Biochemist: The target is an IrrE N-terminal-like domain-containing protein: MYSHLEDYIYELYTKIGITKPSDMDMYLIAKLLGVVISYRKRPFRTEKEIVIDKGTIRSEWMMFGHEICHYLRHVGIQLAMNKLFIDLQEYQADYFSYHFCVPTFMLDKLEINCAEDIIKHFDVDYEFALRRLEMYENKQYTRSVSF

The starting binder is a nanobody, numbered sequentially along its chain: QVQLQESGGGLVMTGGSLRLSCAVSGRTRRYASIAWFRQAPGKEREFVSGMQLLDGTTYSADSVKDRFTISRDKTKNTVYLQMNSLKPEDTAVYYCAALRGLTEEDVRDEDNAHYWGQGTQVTVSS

Co-folded model of the target and the binder:
């Protein structure tokens, strides 16, 4: 039913008590995942620090989704990964961010027909929402034609 | 989108009290803190008091910390500024802001504001 990423996102969020869009508080999520959000570049940073460029609430949320992938990859699966897979992680961070910022299990509970329906519930911009909708619809089509 | 609406300003005598309210409406809770800033005529806007919303820690400017108290009502999504022992130098337009960041340094910095209210006038007469 869900891909490995979708299962991971579901388990991650439900473990920390995030089950619906109104629960998604970036600062609470960061605390529960053990990361510190920083808005300043520093001479050095720790592996638990996520640096966000100042922007709109939407741009910061989307950027958080992209950057948290690197932290979660380091903490959650370090022993299972080799160096070659780690080198590919930046390419995967954008894909991760679409599912982290707009989780499939939350979309399944909503009536989603257009990108505006995603924007109504999640703090993402139109281009992000349109892309996420395409991903969501493609999986829903695949599921509906599986006999 | 978040909207902030201040209320509770007015004219008060030296030594009096006022309670300002900042009602927050809108769909998201992705801002970290609510803070009050004030601007007197011809002066720069300055930090007054703020609260980081994750655990309720408060910060106040030295000039007001023994006289002003910030609090919140989660059920009404409203932040209050109780201002006691008011002085003429407290005369200003008071603004609430929704800010990024949780630290005292973050909450004091108006450049961290995502949203501002319209302001409410407080006038303290002799």
């Amino acid at each position: 039913m869900y891909s490995h990423l979708e299962d991971y996102i579901y388990e991650l969020y439900t473990k920390i008590g995030i089950t619906k869009p109104s629960d998604m508080d970036m600062y609470l999520i960061a605390k529960l995942l053990g990361v510190v959000i920083s808005y300043r570049k520093r001479p050095f940073r720790t592996e638990k620090e996520i640096v966000i460029d100042k922007g709109t609430i939407r741009s910061e949320w989307m950027m958080f989704g992209h950057e948290i992938c690197h932290y979660l990859r380091h903490v959650g699966i370090q022993l299972a990964m080799n160096k070659l897979f780690i080198d590919l992680q930046e390419y995967q961070a954008d894909y991760f961010s679409y599912h982290f910022c707009v989780p499939t299990f939350m979309l399944d509970k909503l009536e989603i027909n257009c990108a505006e329906d995603i924007i109504k519930h999640f703090d993402v911009d139109y281009e992000f929402a349109l892309r996420r909708l395409e991903m969501y619809e493609n999986k829903q089509y695949t599921r509906s034609v599986s006999f | 989108q978040v909207q902030l609406q201040e209320s509770g300003g007015g004219l008060v005598m030296t030594g009096g009290s006022l309670r300002l309210s900042c009602a927050v409406s809108g769909r998201t809770r992705r801002y970290a803190s609510i803070a009050w800033f004030r601007q007197a005529p011809g002066k720069e806007r300055e930090f007054v008091s703020g609260m980081q919303l994750l655990d309720g820690t408060t910060y106040s400017a030295d000039s007001v910390k023994d006289r002003f108290t910030i609090s919140r009502d989660k059920t009404k999504n409203t932040v209050y500024l109780q201002m006691n022992s008011l002085k003429p130098e407290d005369t200003a337009v008071y603004y609430c802001a929704a800010l990024r960041g949780l630290t005292e340094e973050d909450v004091r910095d108006e450049d961290n504001a995502h949203y501002w209210g319209q302001g409410t006038q407080v006038t303290v007469s002799s």

Where do they meet?

Structural biologist: All structures and binding effects here are predicted, not measured. The binder's CDR1 loop meets target Ile57, Trp61 and Asp123, while CDR2 touches target Leu28 and Lys31. CDR3 lies against target Tyr27, Tyr39, Lys54, Ile57 and Glu60. Each trial mutates the reference, the best design so far.

Biochemist: Do A32G and H114Y tend to improve or spoil binding?

Structural biologist: They are predicted to improve it, and both enter the reference. In CDR3, Tyr114 keeps histidine's contact with target Ile57 and also reaches Glu60, forming a hydrogen bond. In CDR1, Gly32 loses most of alanine's contact with target Tyr27. Tyrosine's reach may explain the gain, but neither mutation is isolated.

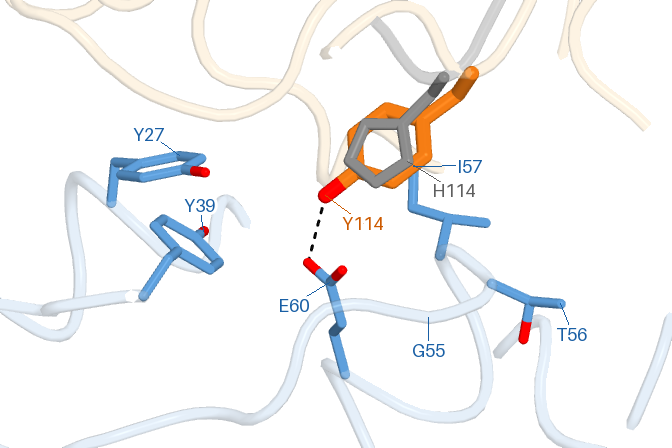
H114Y near target Ile57 and Glu60, with the old side chain gray, the new one orange and target residues blue. Here and below, any dashes link polar atoms that lie close in one sampled model; the text counts only contacts that most of the models share.

Biochemist: Do G32A, T57I and Y114H disrupt association?

Structural biologist: Yes, predicted association weakens. Binder Ala32 regains target Tyr27, but His114 loses target Glu60, plausibly undoing the earlier gain. Binder position 57, in CDR2, makes no lasting contact either way.

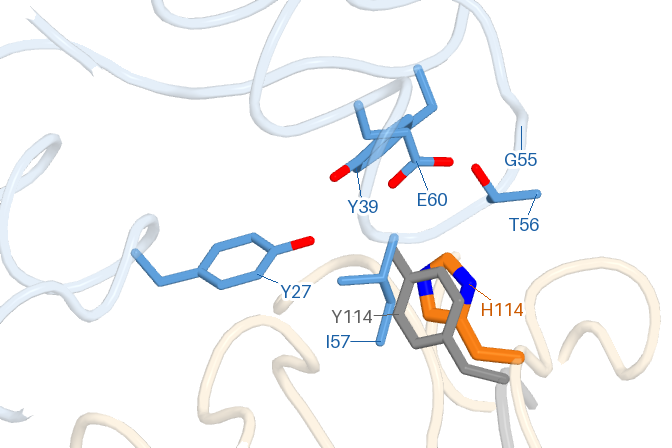
Y114H near target Ile57 and Glu60.

Biochemist: Do R30S, Y31R and Y114L make it bind better?

Structural biologist: No, predicted binding is far worse, with no reliable pose. In the reference, all three positions touch target Ile57, and binder Arg30 also lies against target Trp61. Serine probably cannot span that patch, and leucine cannot replace tyrosine's hydrogen bond.

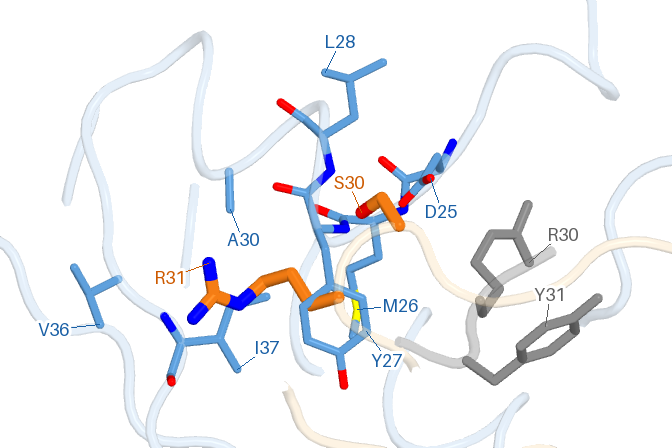
R30S and Y31R overlaid on the reference pose, with target Asp25, Met26 and Tyr27.

Biochemist: Could G32Q and N112Y boost affinity?

Structural biologist: No, computed affinity drops sharply, and the binder's placement becomes uncertain. Glutamine may crowd target Tyr27, which glycine only grazes, while tyrosine may forfeit the hydrogen bond from CDR3's Asn112 to target Lys54.

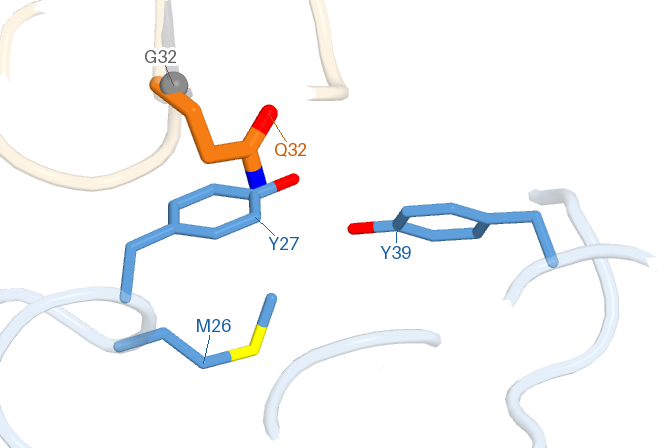
G32Q overlaid on the reference pose, with target Tyr27 and Tyr39.

Biochemist: Do Y31L, G32Y and R100V help or spoil binding?

Structural biologist: They are predicted to spoil it badly, leaving no dependable pose. CDR3's Arg100 rests against target Tyr39 and Lys54, hydrogen-bonds to the Gly55 backbone and forms a salt bridge with Glu60. Short, uncharged valine cannot do all that, though the CDR1 mutations may contribute.

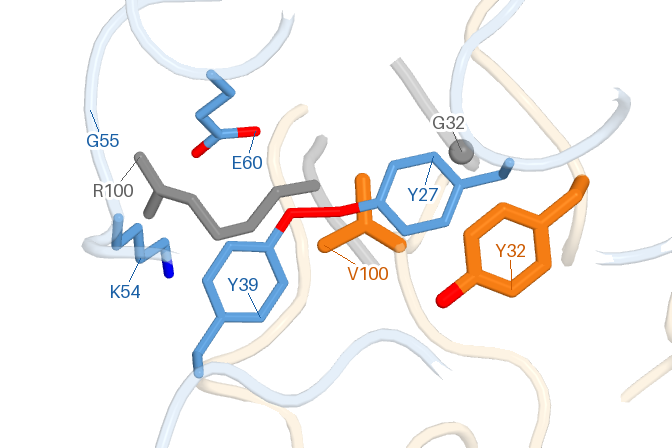
R100V and G32Y with target Tyr27, Tyr39 and Glu60.

Biochemist: Is association disrupted by G101V, E105V and N112G?

Structural biologist: Yes, severely in the prediction, which settles on no pose. Binder Gly101 hydrogen-bonds through its backbone to target Tyr27, and branched valine may distort that geometry. The trial also removes the asparagine that bonds to target Lys54 and a glutamate that only brushes target Arg40.

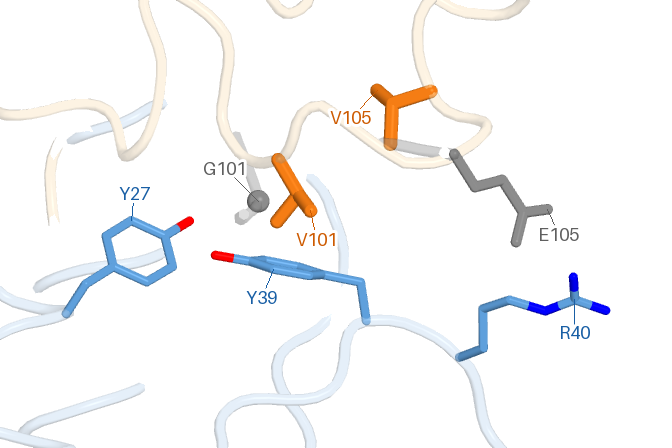
G101V and E105V overlaid on the reference pose, with target Tyr27 and Arg40.

Biochemist: Does it bind better with G32N and L54Y?

Structural biologist: No, modelled binding is much worse, and the new contacts are uncertain. CDR2's Leu54 nestles against target Leu28 and Lys31. Both mutations add bulk, so crowding is plausible at either position.

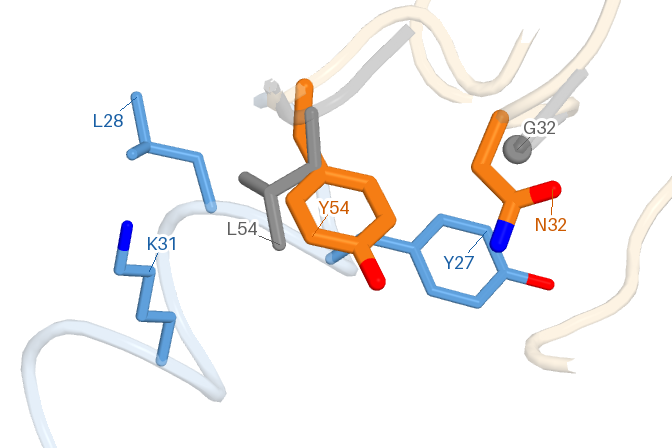
L54Y and G32N overlaid on the reference pose, with target Tyr27, Leu28 and Lys31.

Biochemist: Could R29F, R30S and Y114A raise affinity?

Structural biologist: No, predicted affinity falls steeply, without a trustworthy pose. Binder Arg29 only skims the target, so I suspect the shortening of Arg30 and Tyr114, which both cover target Ile57 and supply hydrogen bonds.

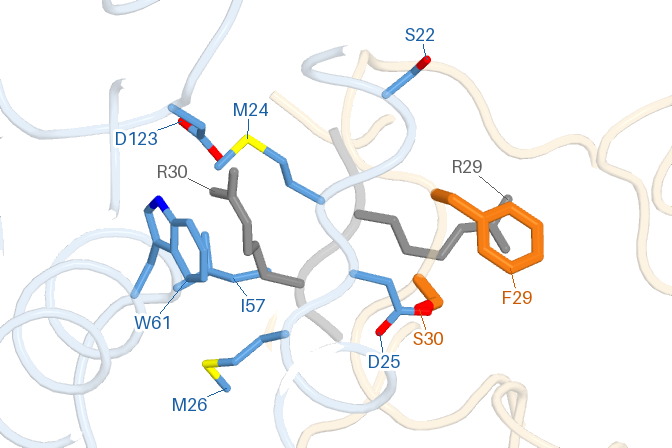
R30S and R29F overlaid on the reference pose, with target Met24, Ile57 and Trp61.

Biochemist: Do R30K, G32D and N112R tend to improve or spoil binding?

Structural biologist: They are expected to spoil it greatly, and no clear pose emerges. Lysine keeps binder Arg30's charge but may miss its hydrogen bond to the target's Phe122 backbone. Aspartate adds charge and bulk beside target Tyr27, and arginine replaces a partner of target Lys54.

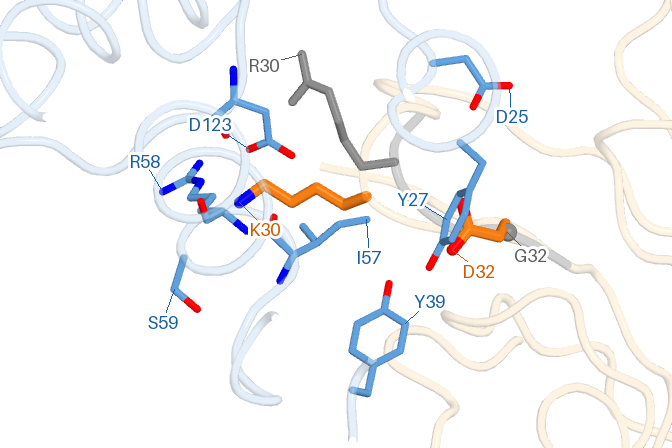
R30K and G32D overlaid on the reference pose, with target Tyr27, Ile57 and Asp123.

Biochemist: Do R30D and N112R disrupt association?

Structural biologist: Yes, predicted association weakens, and the pose shifts. Binder Asp30 keeps target Ile57 but loses Trp61 and Phe122, and sits near the similarly negative Asp123. Binder Arg112 trades the hydrogen bond to target Lys54 for one to Tyr39 and a salt bridge with Glu60. A pose survives this harsher change at position 30, suggesting that G32D mattered in the previous trial.

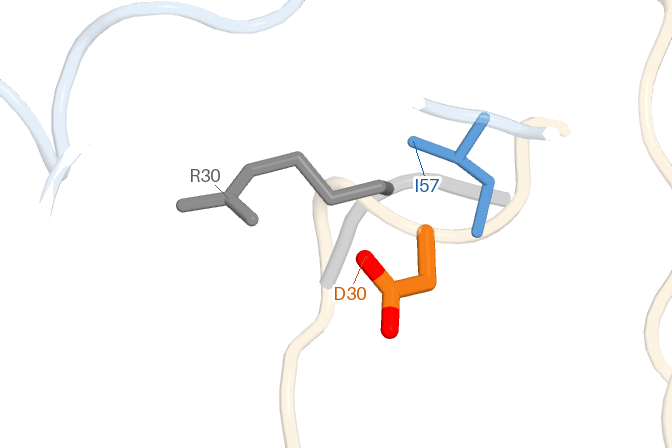
R30D beside target Ile57, with the old binder overlaid on the new pose.

Biochemist: Do L102F and Y114H make it bind better?

Structural biologist: No, computed binding is far worse, with no credible placement. Histidine again probably loses target Glu60. The earlier trial with Y114H kept a pose, so phenylalanine may fit poorly where binder Leu102 meets target Tyr27.

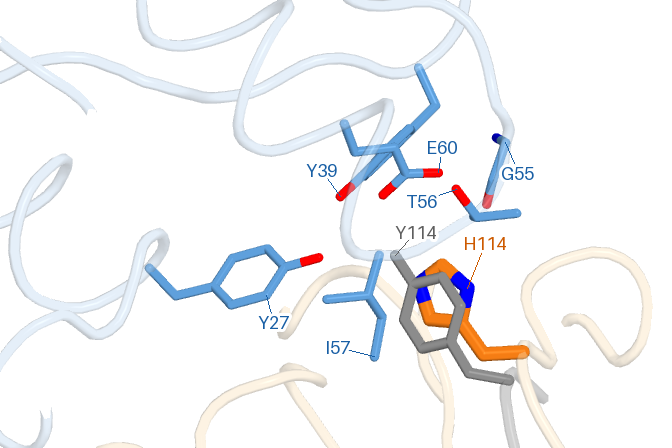
Y114H with target Tyr27, Ile57 and Glu60.

Biochemist: Could N112E and Y114T boost affinity?

Structural biologist: No, predicted affinity is greatly reduced, and the pose is unresolved. Glutamate could in principle pair with target Lys54, but threonine is probably too short to bridge target Ile57 and Glu60 as tyrosine does.

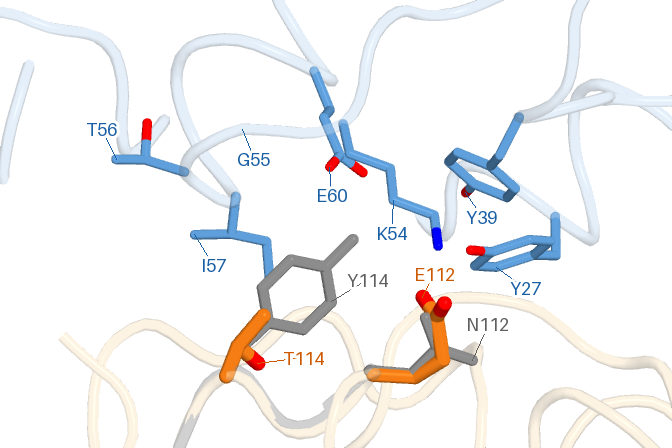
Y114T and N112E overlaid on the reference pose, with target Lys54, Ile57 and Glu60.

Biochemist: Would Y31I, G32V and Y115D improve or spoil binding?

Structural biologist: They spoil predicted binding severely, leaving no firm pose. Binder Tyr31 and Tyr115 both lean on target Ile57, a nonpolar neighbour ill suited to aspartate. Valine may also crowd target Tyr27.

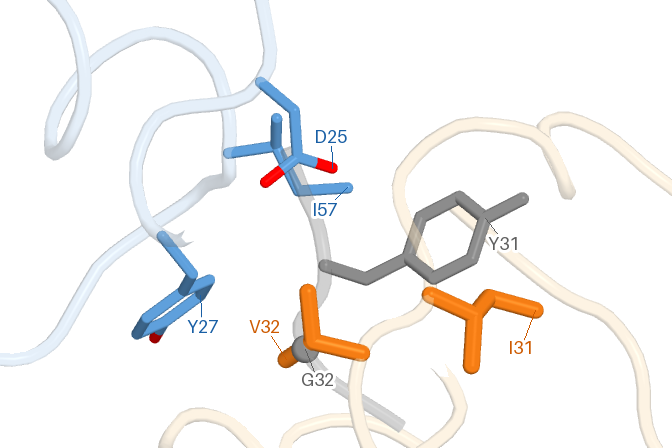
G32V and Y31I near target Tyr27 and Ile57.

Biochemist: Do R100E and G101F disrupt association?

Structural biologist: Yes, modelled association is far weaker, with no convincing pose. Glutamate would put a negative charge where arginine pairs with target Glu60, and phenylalanine may disturb glycine's backbone bond to target Tyr27.

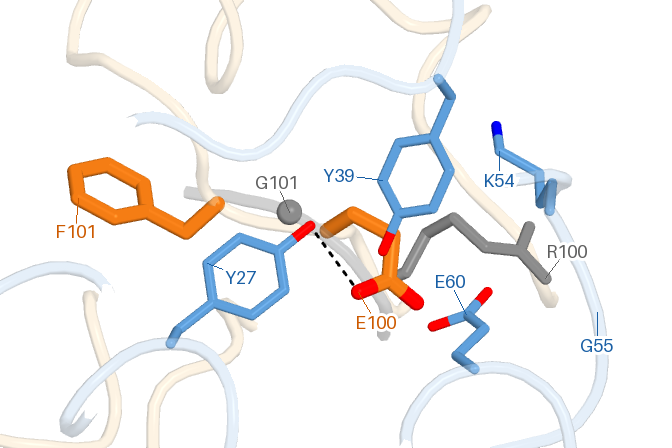
R100E and G101F near target Tyr27, Lys54 and Glu60.

Biochemist: Is binding better with L54M and E105A?

Structural biologist: No, it is predicted to be worse. Binder Met54 keeps target Leu28 and Lys31 and adds Tyr27, while binder Ala105 loses only a faint touch on target Arg40. These contacts do not explain the decline.

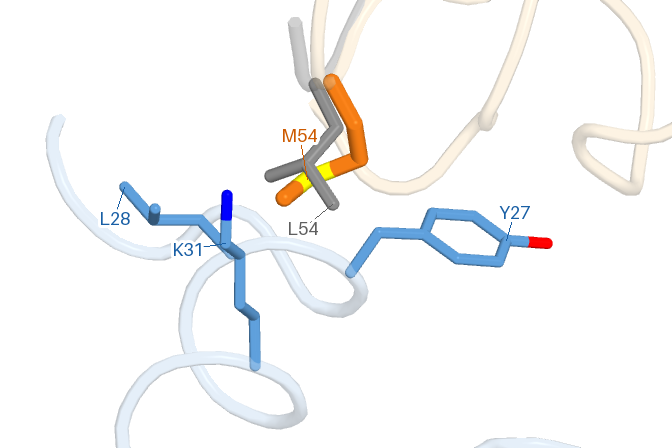
L54M near target Tyr27, Leu28 and Lys31.

Biochemist: Could Y31I, Q52T and D106E boost affinity?

Structural biologist: Yes, predicted affinity rises, and all three enter the reference. CDR3's Glu106, longer than aspartate, now reaches target Tyr39. Binder Ile31 touches target Ile57 more lightly than tyrosine, and CDR2's position 52 still has no steady contact.

Meanwhile, binder Arg27 stops resting against target Lys120 and His121, and binder Arg29 gains a salt bridge with target Asp123 and hydrogen bonds to the Pro21 and His121 backbones. Those bonds may help, but they also appear with R30D and N112R, so they guarantee nothing. No single mutation can take the credit.

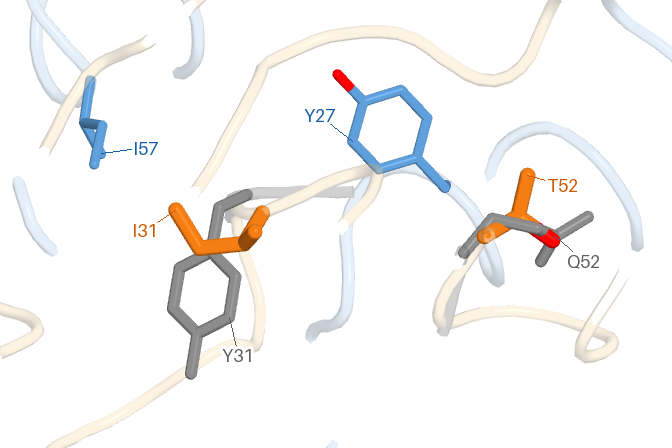
Y31I and Q52T with target Tyr27 and Ile57.

Biochemist: Do L102N, E106F and D109E tend to improve or spoil binding?

Structural biologist: Neither, by the prediction, so the reference stands. Binder Asn102 keeps leucine's contact with target Tyr27, and Phe106 spreads across target Ser38, Tyr39 and Arg40. Binder Glu109 loses a marginal contact with target Lys54. Gains and losses may cancel.

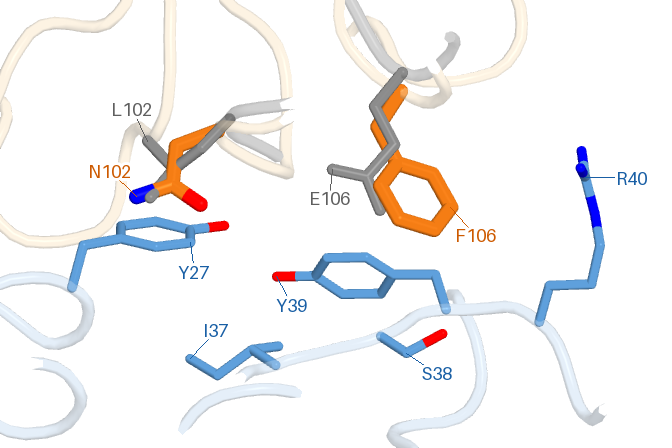
E106F and L102N near target Tyr27, Ser38, Tyr39 and Arg40.

Biochemist: Do R30T and G32L disrupt association?

Structural biologist: Yes, predicted association is far weaker, and the binder cannot be placed reliably. Threonine cannot reproduce binder Arg30's salt bridge with target Asp123 and probably misses the Met24 and Phe122 backbones. Leucine again adds bulk beside target Tyr27.

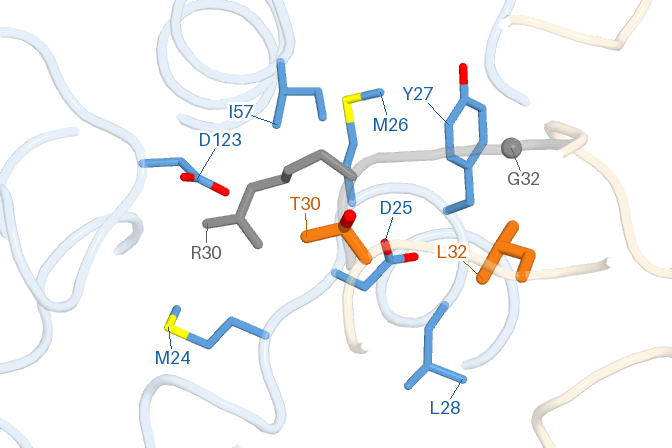
R30T and G32L near target Met24, Tyr27 and Asp123.

Biochemist: Which design is best overall?

Structural biologist: The one carrying Y31I, A32G, Q52T, D106E and H114Y, predicted to bind far better than the start: QVQLQESGGGLVMTGGSLRLSCAVSGRTRRIGSIAWFRQAPGKEREFVSGMTLLDGTTYSADSVKDRFTISRDKTKNTVYLQMNSLKPEDTAVYYCAALRGLTEEEVRDEDNAYYWGQGTQVTVSS

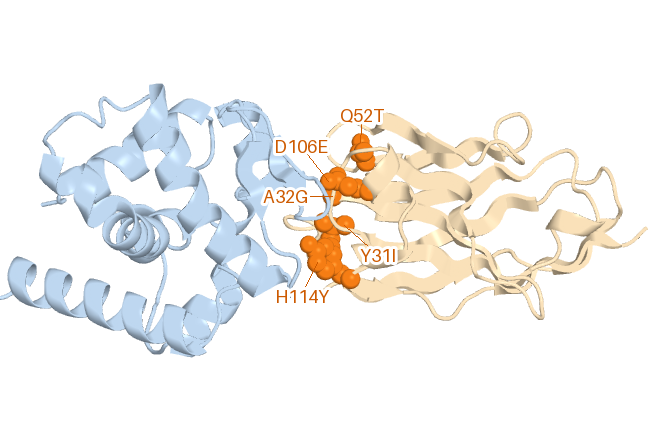
The final complex, with the target pale blue, the binder pale orange and side chains that differ from the start as orange spheres.

Biochemist: What does this target want from a binder?

Structural biologist: The predictions favor arginines at binder positions 29, 30 and 100, pairing with target Asp123 or Glu60 while bonding to the target's backbone. They favor binder Tyr114 and Tyr115 over target Ile57, leucine at 54, asparagine at 112 for target Lys54, and enough length at 106 to reach target Tyr39. Beside target Tyr27, they favor glycines at binder positions 32 and 101, with leucine or asparagine at 102.

They argue against exceeding alanine's size at binder position 32, adding bulk at 101 or 102, shortening 114, or placing acids at 30, 100 or 115. Every trial combines mutations, so these individual preferences remain inferences.